Editing a nanobody against a Streptomyces LuxR-family protein

The target, a bacterial regulatory protein of the LuxR family from Streptomyces, or one domain of it: MLRSSEEIKTAIVKLLSQGYDDKVVAKRLGISLRTFQPHLADIMRRIGARNRLHAGYLLRDLDISHEKAVEQQER

The starting nanobody, numbered sequentially like the target: QVKLEESGGGSVQAGGSLRLSCAASGHIPNVVSMGWFRQVPGKEREGVARILISFGITWYADSVRDRFTISQDNAKNTVYLQMNSLKLEDTAIYYCTLRRAGSRYSFEAGDVWGQGTQVTVSS

Predicted structure:
Amino acid sequence: MLRSSEEIKTAIVKLLSQGYDDKVVAKRLGISLRTFQPHLADIMRRIGARNRLHAGYLLRDLDISHEKAVEQQER
Amino acid sequence: QVKLEESGGGSVQAGGSLRLSCAASGHIPNVVSMGWFRQVPGKEREGVARILISFGITWYADSVRDRFTISQDNAKNTVYLQMNSLKLEDTAIYYCTLRRAGSRYSFEAGDVWGQGTQVTVSS
């Protein structure tokens, strides 16, 4: 089943918001880093991120609900 | 300067429904997300629902999943919280929140919060 560009970007946002790095996200979605990079660039533009670190910060704060974050470090 | 105006709160019997609205006004560039938090007096404030404005992606607290739905009307800079199957434990002050990424030339303003609207669920 083909995934649309928006479906791919949605999946990227959700995985990044859970703390996975770019290589892991690309591998999990079955796409190359070369394919991943334009999607990430568009995501950053649409959320107003100034750089990759800022994008990570903005996306990480979106998840308000997960109790499965038991794997979170103490502190 | 962004201002948030909440509406739709009130009293309802358990099992009932309410729809909250939050309209953002003023100059609102670079909005990343909007959402709802709630607080029962004497307890910590907790997240209820959040939406990533550009993408429409949503997140929910486990306690409200499948009962509450956050949605947006980008033409009006407004988000809604449809609350169905309300329970006594949903009684709280509900706050609308908005996050901006900041502007090209100004310091980030951080999160903006509404004044809150009371939701009371009774048996």

All structures and outcomes here come from computational prediction, and none from a binding experiment.

Problem. With the starting nanobody as the baseline, what does W59L in CDR2 do?

Solution. The modelled interface deteriorates sharply. Tryptophan spans target V13, L62 and D63, whereas leucine reaches only L62, and binder R50 loses its hydrogen bond to the target D61 backbone. Leucine is probably too small for this patch.

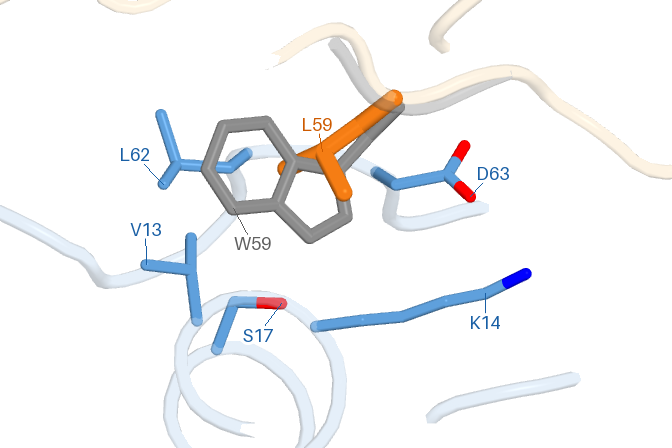
W59L near target V13, L62 and D63, with the old side chain gray, the new one orange and target residues blue. Throughout, dashed lines are the polar contacts of just the one model drawn; the description keeps to bonds found in a majority of the models.

Problem. How does S54V in CDR2 fare?

Solution. It causes a large deterioration. Serine rests against target R46 and forms hydrogen bonds with it. Valine keeps only the packing, and the nanobody repositions, separating binder R50 from target D61 and L62. The site seems to suit a small polar residue.

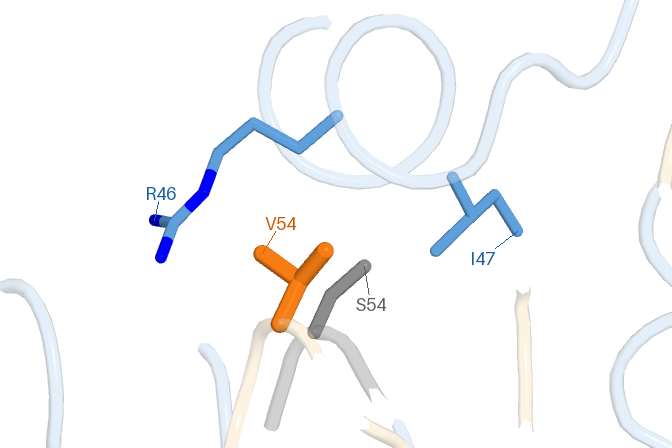
S54V beside target R46 and I47.

Problem. What happens when CDR2 takes F55L and I57V together?

Solution. The modelled interface holds about level, so neither edit is kept. Residue 55 retains target K9 and R46 but leaves I43 and I47, while residue 57 retains T10 and V13 but leaves K14. The nanobody moves, and a new hydrogen bond from its T58 backbone to target K14 may compensate.

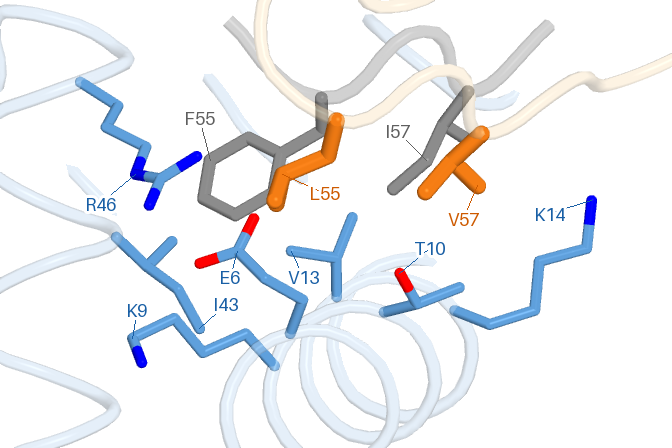
F55L and I57V with target K9, T10, V13, K14 and R46.

Problem. What follows from pairing S54G with W59Y in CDR2?

Solution. The modelled interface deteriorates. Glycine gives up serine's hold on target R46, and the binding position changes. Tyrosine keeps target L62 and D63, trading V13 for a hydrogen bond to S17. Either edit could be responsible.

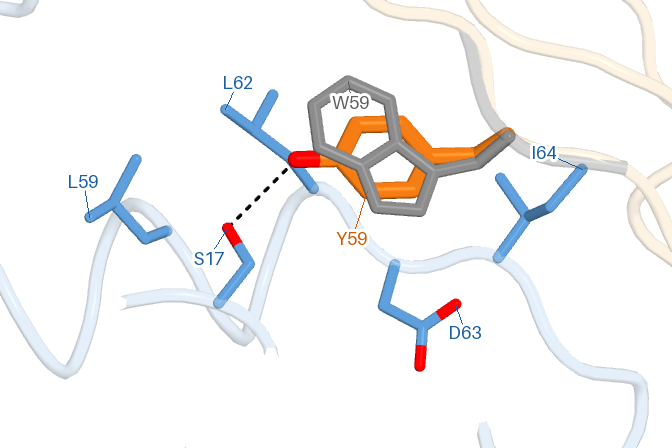
W59Y near target S17, L62 and D63.

Problem. How does a variant with F55Y in CDR2 and E108W in CDR3 compare?

Solution. Its modelled interface deteriorates greatly. Tyrosine hydrogen-bonds to the target D42 backbone but leaves the nonpolar I43 and I47. Tryptophan reaches target L58, D61 and L62, where glutamate had no stable contact. The nanobody resettles, however, loosening binder S54 from target R46 and binder I57 from K14, so the new contacts may cost more than they bring.

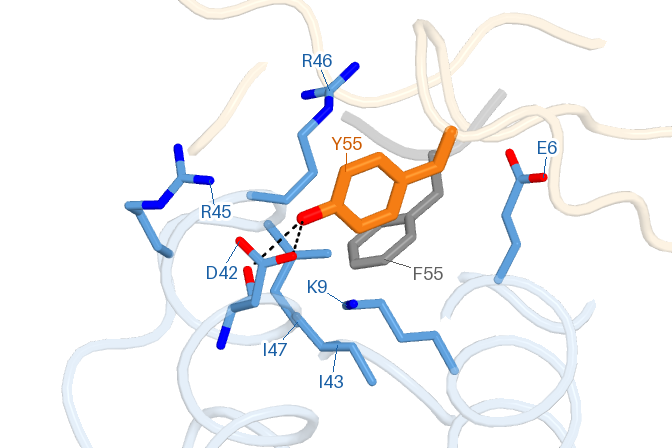
F55Y among target K9, D42, I43 and R46.

Problem. What if W59Y comes with R50M, also in CDR2?

Solution. The modelled interface deteriorates. Methionine keeps arginine's contact with target I64, but loses L62 and cannot replace its hydrogen bond to the D61 backbone. Tyrosine again exchanges target V13 for S17. Since W59Y is never tried alone, its share is uncertain.

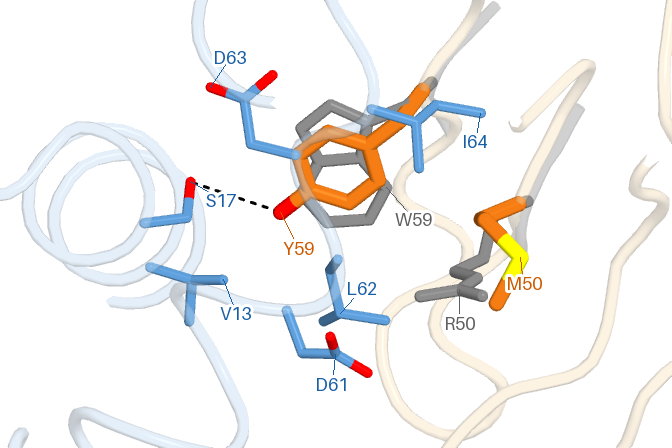
W59Y and R50M near target S17, D61, L62 and I64.

Problem. What comes of V32L in CDR1 with A101L in CDR3?

Solution. There is little net change, and the baseline stays. Both longer side chains move from target L58 to I47 as the nanobody reorients, apparently swapping one hydrophobic partner for another.

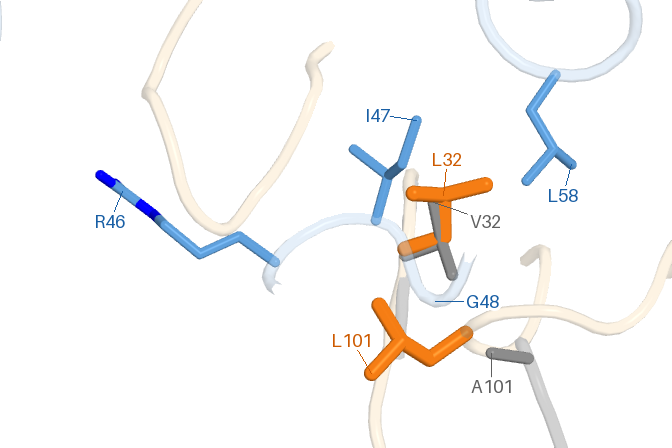
A101L and V32L near target I47 and L58.

Problem. What is the effect of S54L in CDR2?

Solution. The modelled interface deteriorates severely. The variant cannot be placed reliably on the target, so its contacts are unknown. As with valine, a larger nonpolar group seems a poor substitute for serine beside target R46.

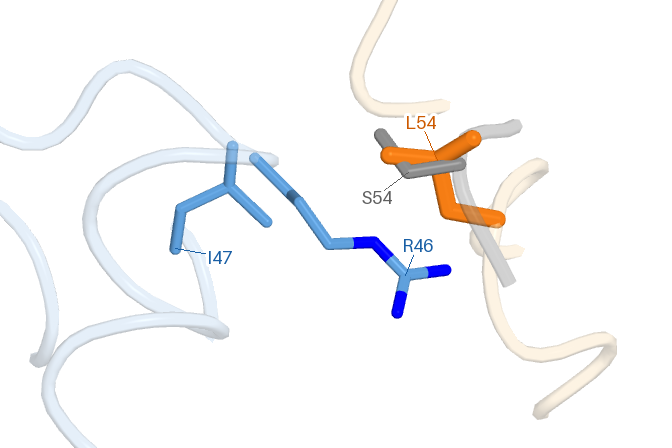
S54L with target R46 and I47.

Problem. How do R50H and S54D in CDR2 perform together?

Solution. A large deterioration results. Aspartate forms a salt bridge with target R46 but loses serine's hydrogen bonds. The shorter histidine keeps target L62 while losing D61 and I64. Matching a charge evidently does not make up for the combined losses.

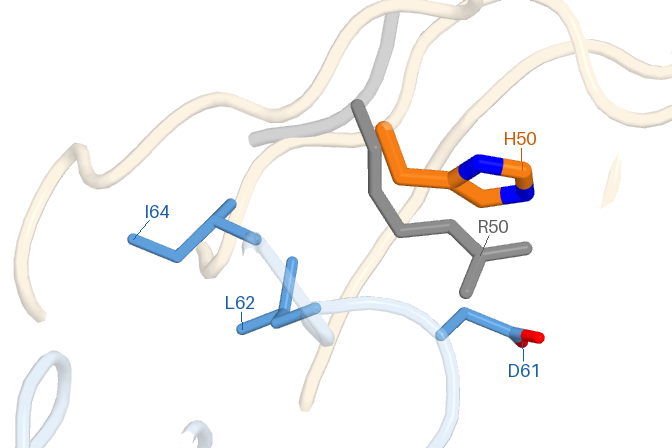
R50H near target D61, L62 and I64.

Problem. What does F55L in CDR2 do alone?

Solution. The modelled interface improves, making this the new baseline. Leucine keeps target R46 but drops phenylalanine's contacts with K9, I43 and I47. The binder T58 backbone gains a hydrogen bond to target K14, while that of S54 loses its bond to R46. The contacts do not clearly explain the gain, though a smaller hydrophobe may let the loop settle better. By comparison, I57V appears to have cancelled this benefit earlier.

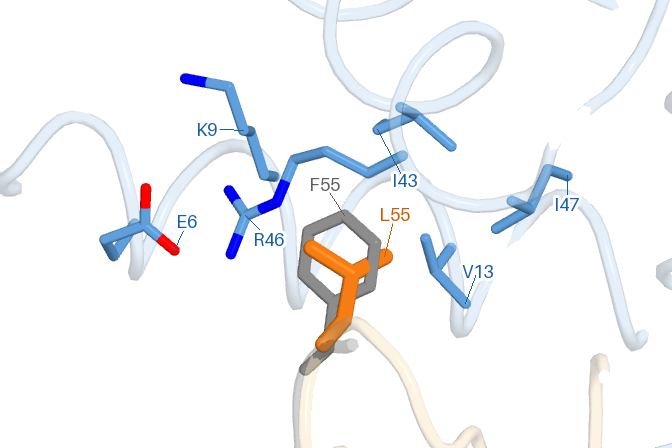
F55L with target K9, I43, R46 and I47.

Problem. What happens with A109T and G110E in CDR3?

Solution. The modelled interface improves, and both edits join the baseline. Alanine only grazes target Y57, whereas threonine lies against it and hydrogen-bonds to R60. Residue 110 goes from brushing those residues to having no lasting contact. Threonine's methyl and hydroxyl groups plausibly suit this mixed surface, but neither edit is tested separately.

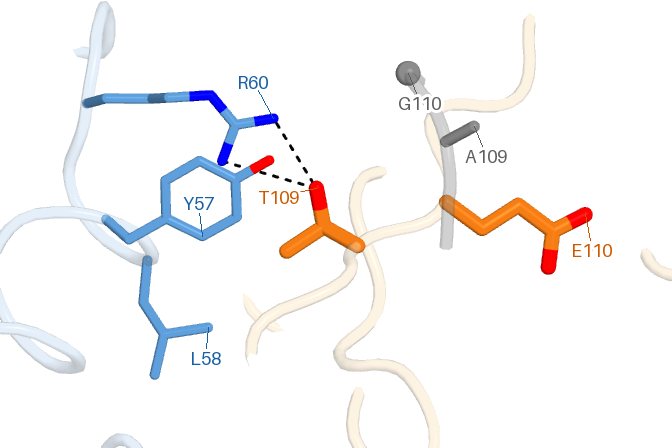
A109T and G110E near target Y57 and R60.

Problem. How does CDR2 respond to S54K with I57Y?

Solution. The modelled interface deteriorates steeply. Lysine loses serine's hydrogen bond to the target R46 backbone and brings positive charge beside that arginine. Tyrosine keeps target T10 and K14 but loses V13, and binder T58 and W59 both let go of K14. Both replacements may be too bulky.

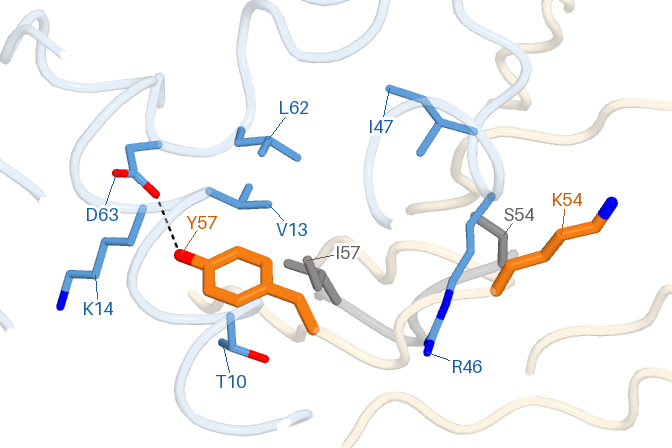
I57Y and S54K with target T10, V13, K14 and R46.

Problem. What is the result of D111T in CDR3?

Solution. The modelled interface deteriorates. Aspartate only skims target R60, and threonine has no consistent partner. Binder R50 gains a salt bridge to target E67, but binder V32, L52 and R99 lose packing against target L58, L59 and R60, respectively. The negative charge may help CDR3 sit near R60.

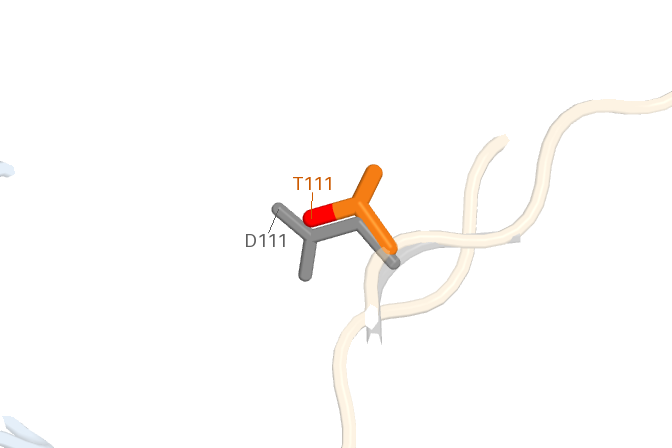
D111T, with no target residue close enough to be drawn.

Problem. Where do A101I and F107G in CDR3 lead?

Solution. They improve the modelled interface and are carried forward together. Isoleucine fits against target G48 and L58, where alanine only brushed L58. Glycine surrenders phenylalanine's packing with target R50, L53, H54 and Y57, but its backbone hydrogen-bonds to H54. The backbones of binder Y105 and T109 gain bonds to target R50 and Y57. Removing the ring may let the loop lie closer, though the credit cannot be divided.

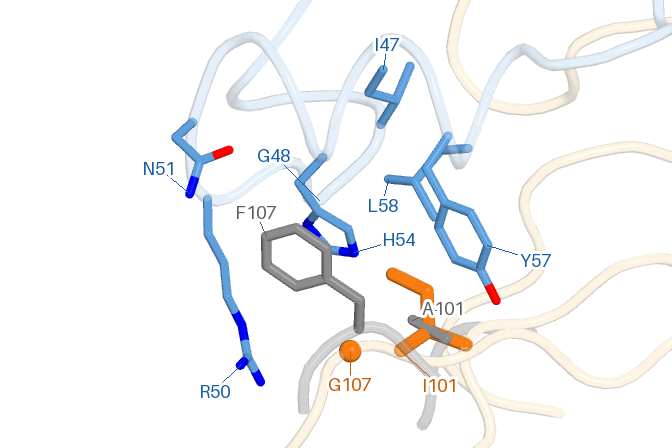
F107G and A101I with target G48, R50, H54, Y57 and L58.

Problem. What does I101R in CDR3 do to this baseline?

Solution. The modelled interface deteriorates heavily. Arginine loses isoleucine's contacts with target G48 and L58 and sits close to the positive target R50. Binder V32 also leaves target L58. Charge repulsion and lost hydrophobic packing are likely causes.

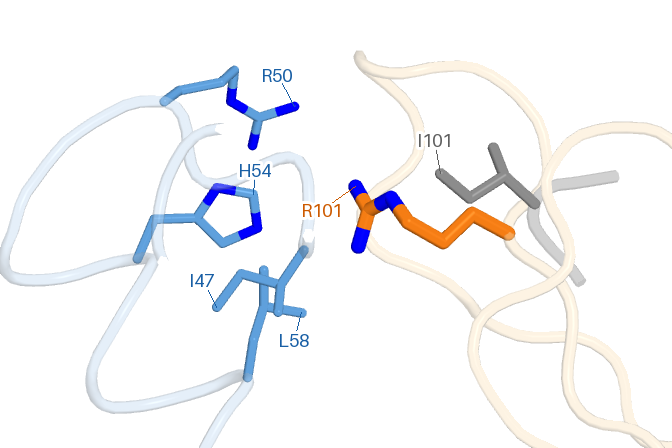
I101R near target R50 and L58.

Problem. How do V32I in CDR1 and L52I in CDR2 fare?

Solution. The modelled interface is essentially unchanged, and the edits are dropped. Residue 32 stays on target L58, while residue 52 keeps L59 and trades I47 for L62. This nonpolar surface seems to accept similar aliphatic shapes.

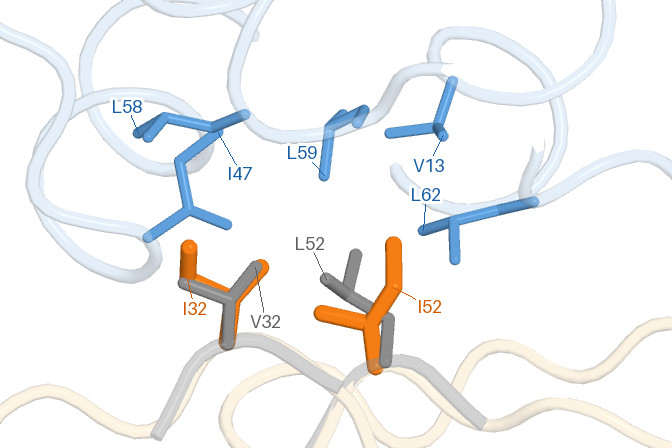
L52I and V32I among target I47, L58, L59 and L62.

Problem. What is the effect of R104K in CDR3?

Solution. It makes no appreciable difference, and arginine stays. Both residues hydrogen-bond to target R50 through their backbone, which probably explains why the exchange matters little.

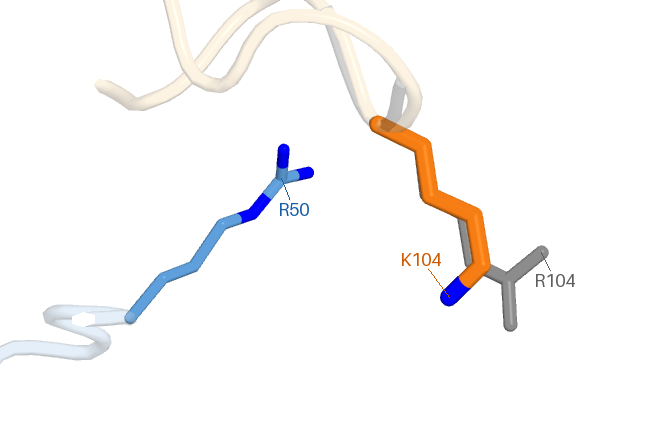
R104K beside target R50.

Problem. What follows from L55S in CDR2 with Y105A in CDR3?

Solution. The modelled interface deteriorates drastically, with no dependable binding arrangement predicted. In the baseline, leucine contacts target K9, I43 and R46, and the tyrosine's backbone bonds to target R50. Serine may offer too little nonpolar surface, or the tyrosine may support its loop.

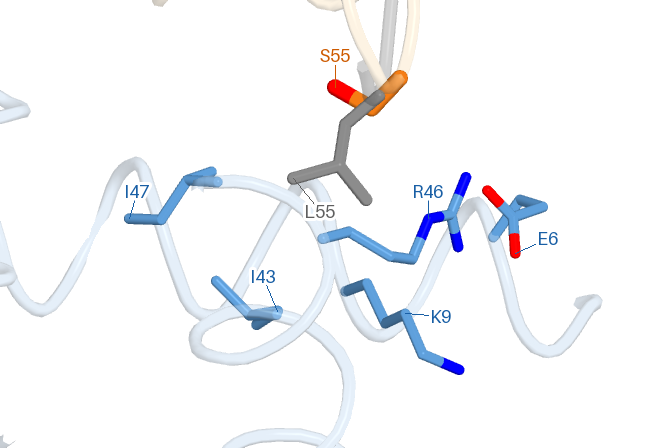
L55S with target K9, I43 and R46, the variant laid onto the earlier design's pose.

The best design carries F55L, A101I, F107G, A109T and G110E. Its interface is confidently predicted and greatly improved over the start: QVKLEESGGGSVQAGGSLRLSCAASGHIPNVVSMGWFRQVPGKEREGVARILISLGITWYADSVRDRFTISQDNAKNTVYLQMNSLKLEDTAIYYCTLRRIGSRYSGETEDVWGQGTQVTVSS

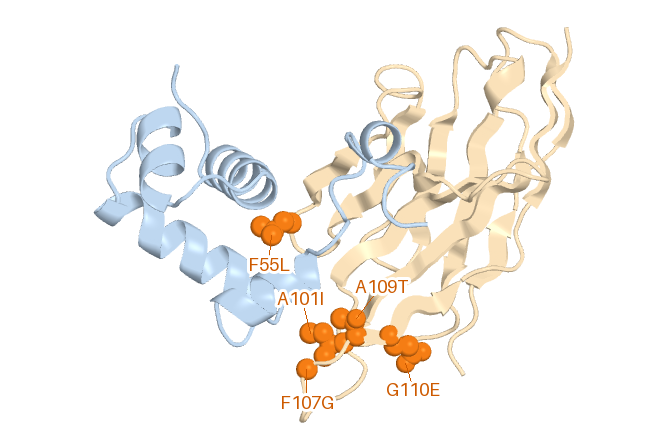
The final complex, with the target pale blue, the binder pale orange and changed side chains as orange spheres.

In CDR2, the predictions favor a small polar serine at 54 against target R46, leucine at 55 beside K9, I43 and R46, isoleucine at 57 across T10, V13 and K14, and a broad tryptophan at 59 reaching L62 and D63. Binder R50 is best kept near target L62 and I64, although it is only replaced in paired edits. Aliphatic residues at binder 32 and 52 suit the patch around target L58 and L59.

In CDR3, they favor isoleucine at 101 against target G48 and L58 together with glycine at 107, within a loop whose backbone bonds to target R50, H54 and Y57. Threonine at 109, introduced with E110, engages target Y57 and R60, and aspartate at 111 is worth keeping.

They argue against replacing S54, shrinking W59, putting positive charge at 101, or combining L55S with Y105A. A new salt bridge or hydrogen bond is no guarantee of a predicted gain when established contacts are lost with it.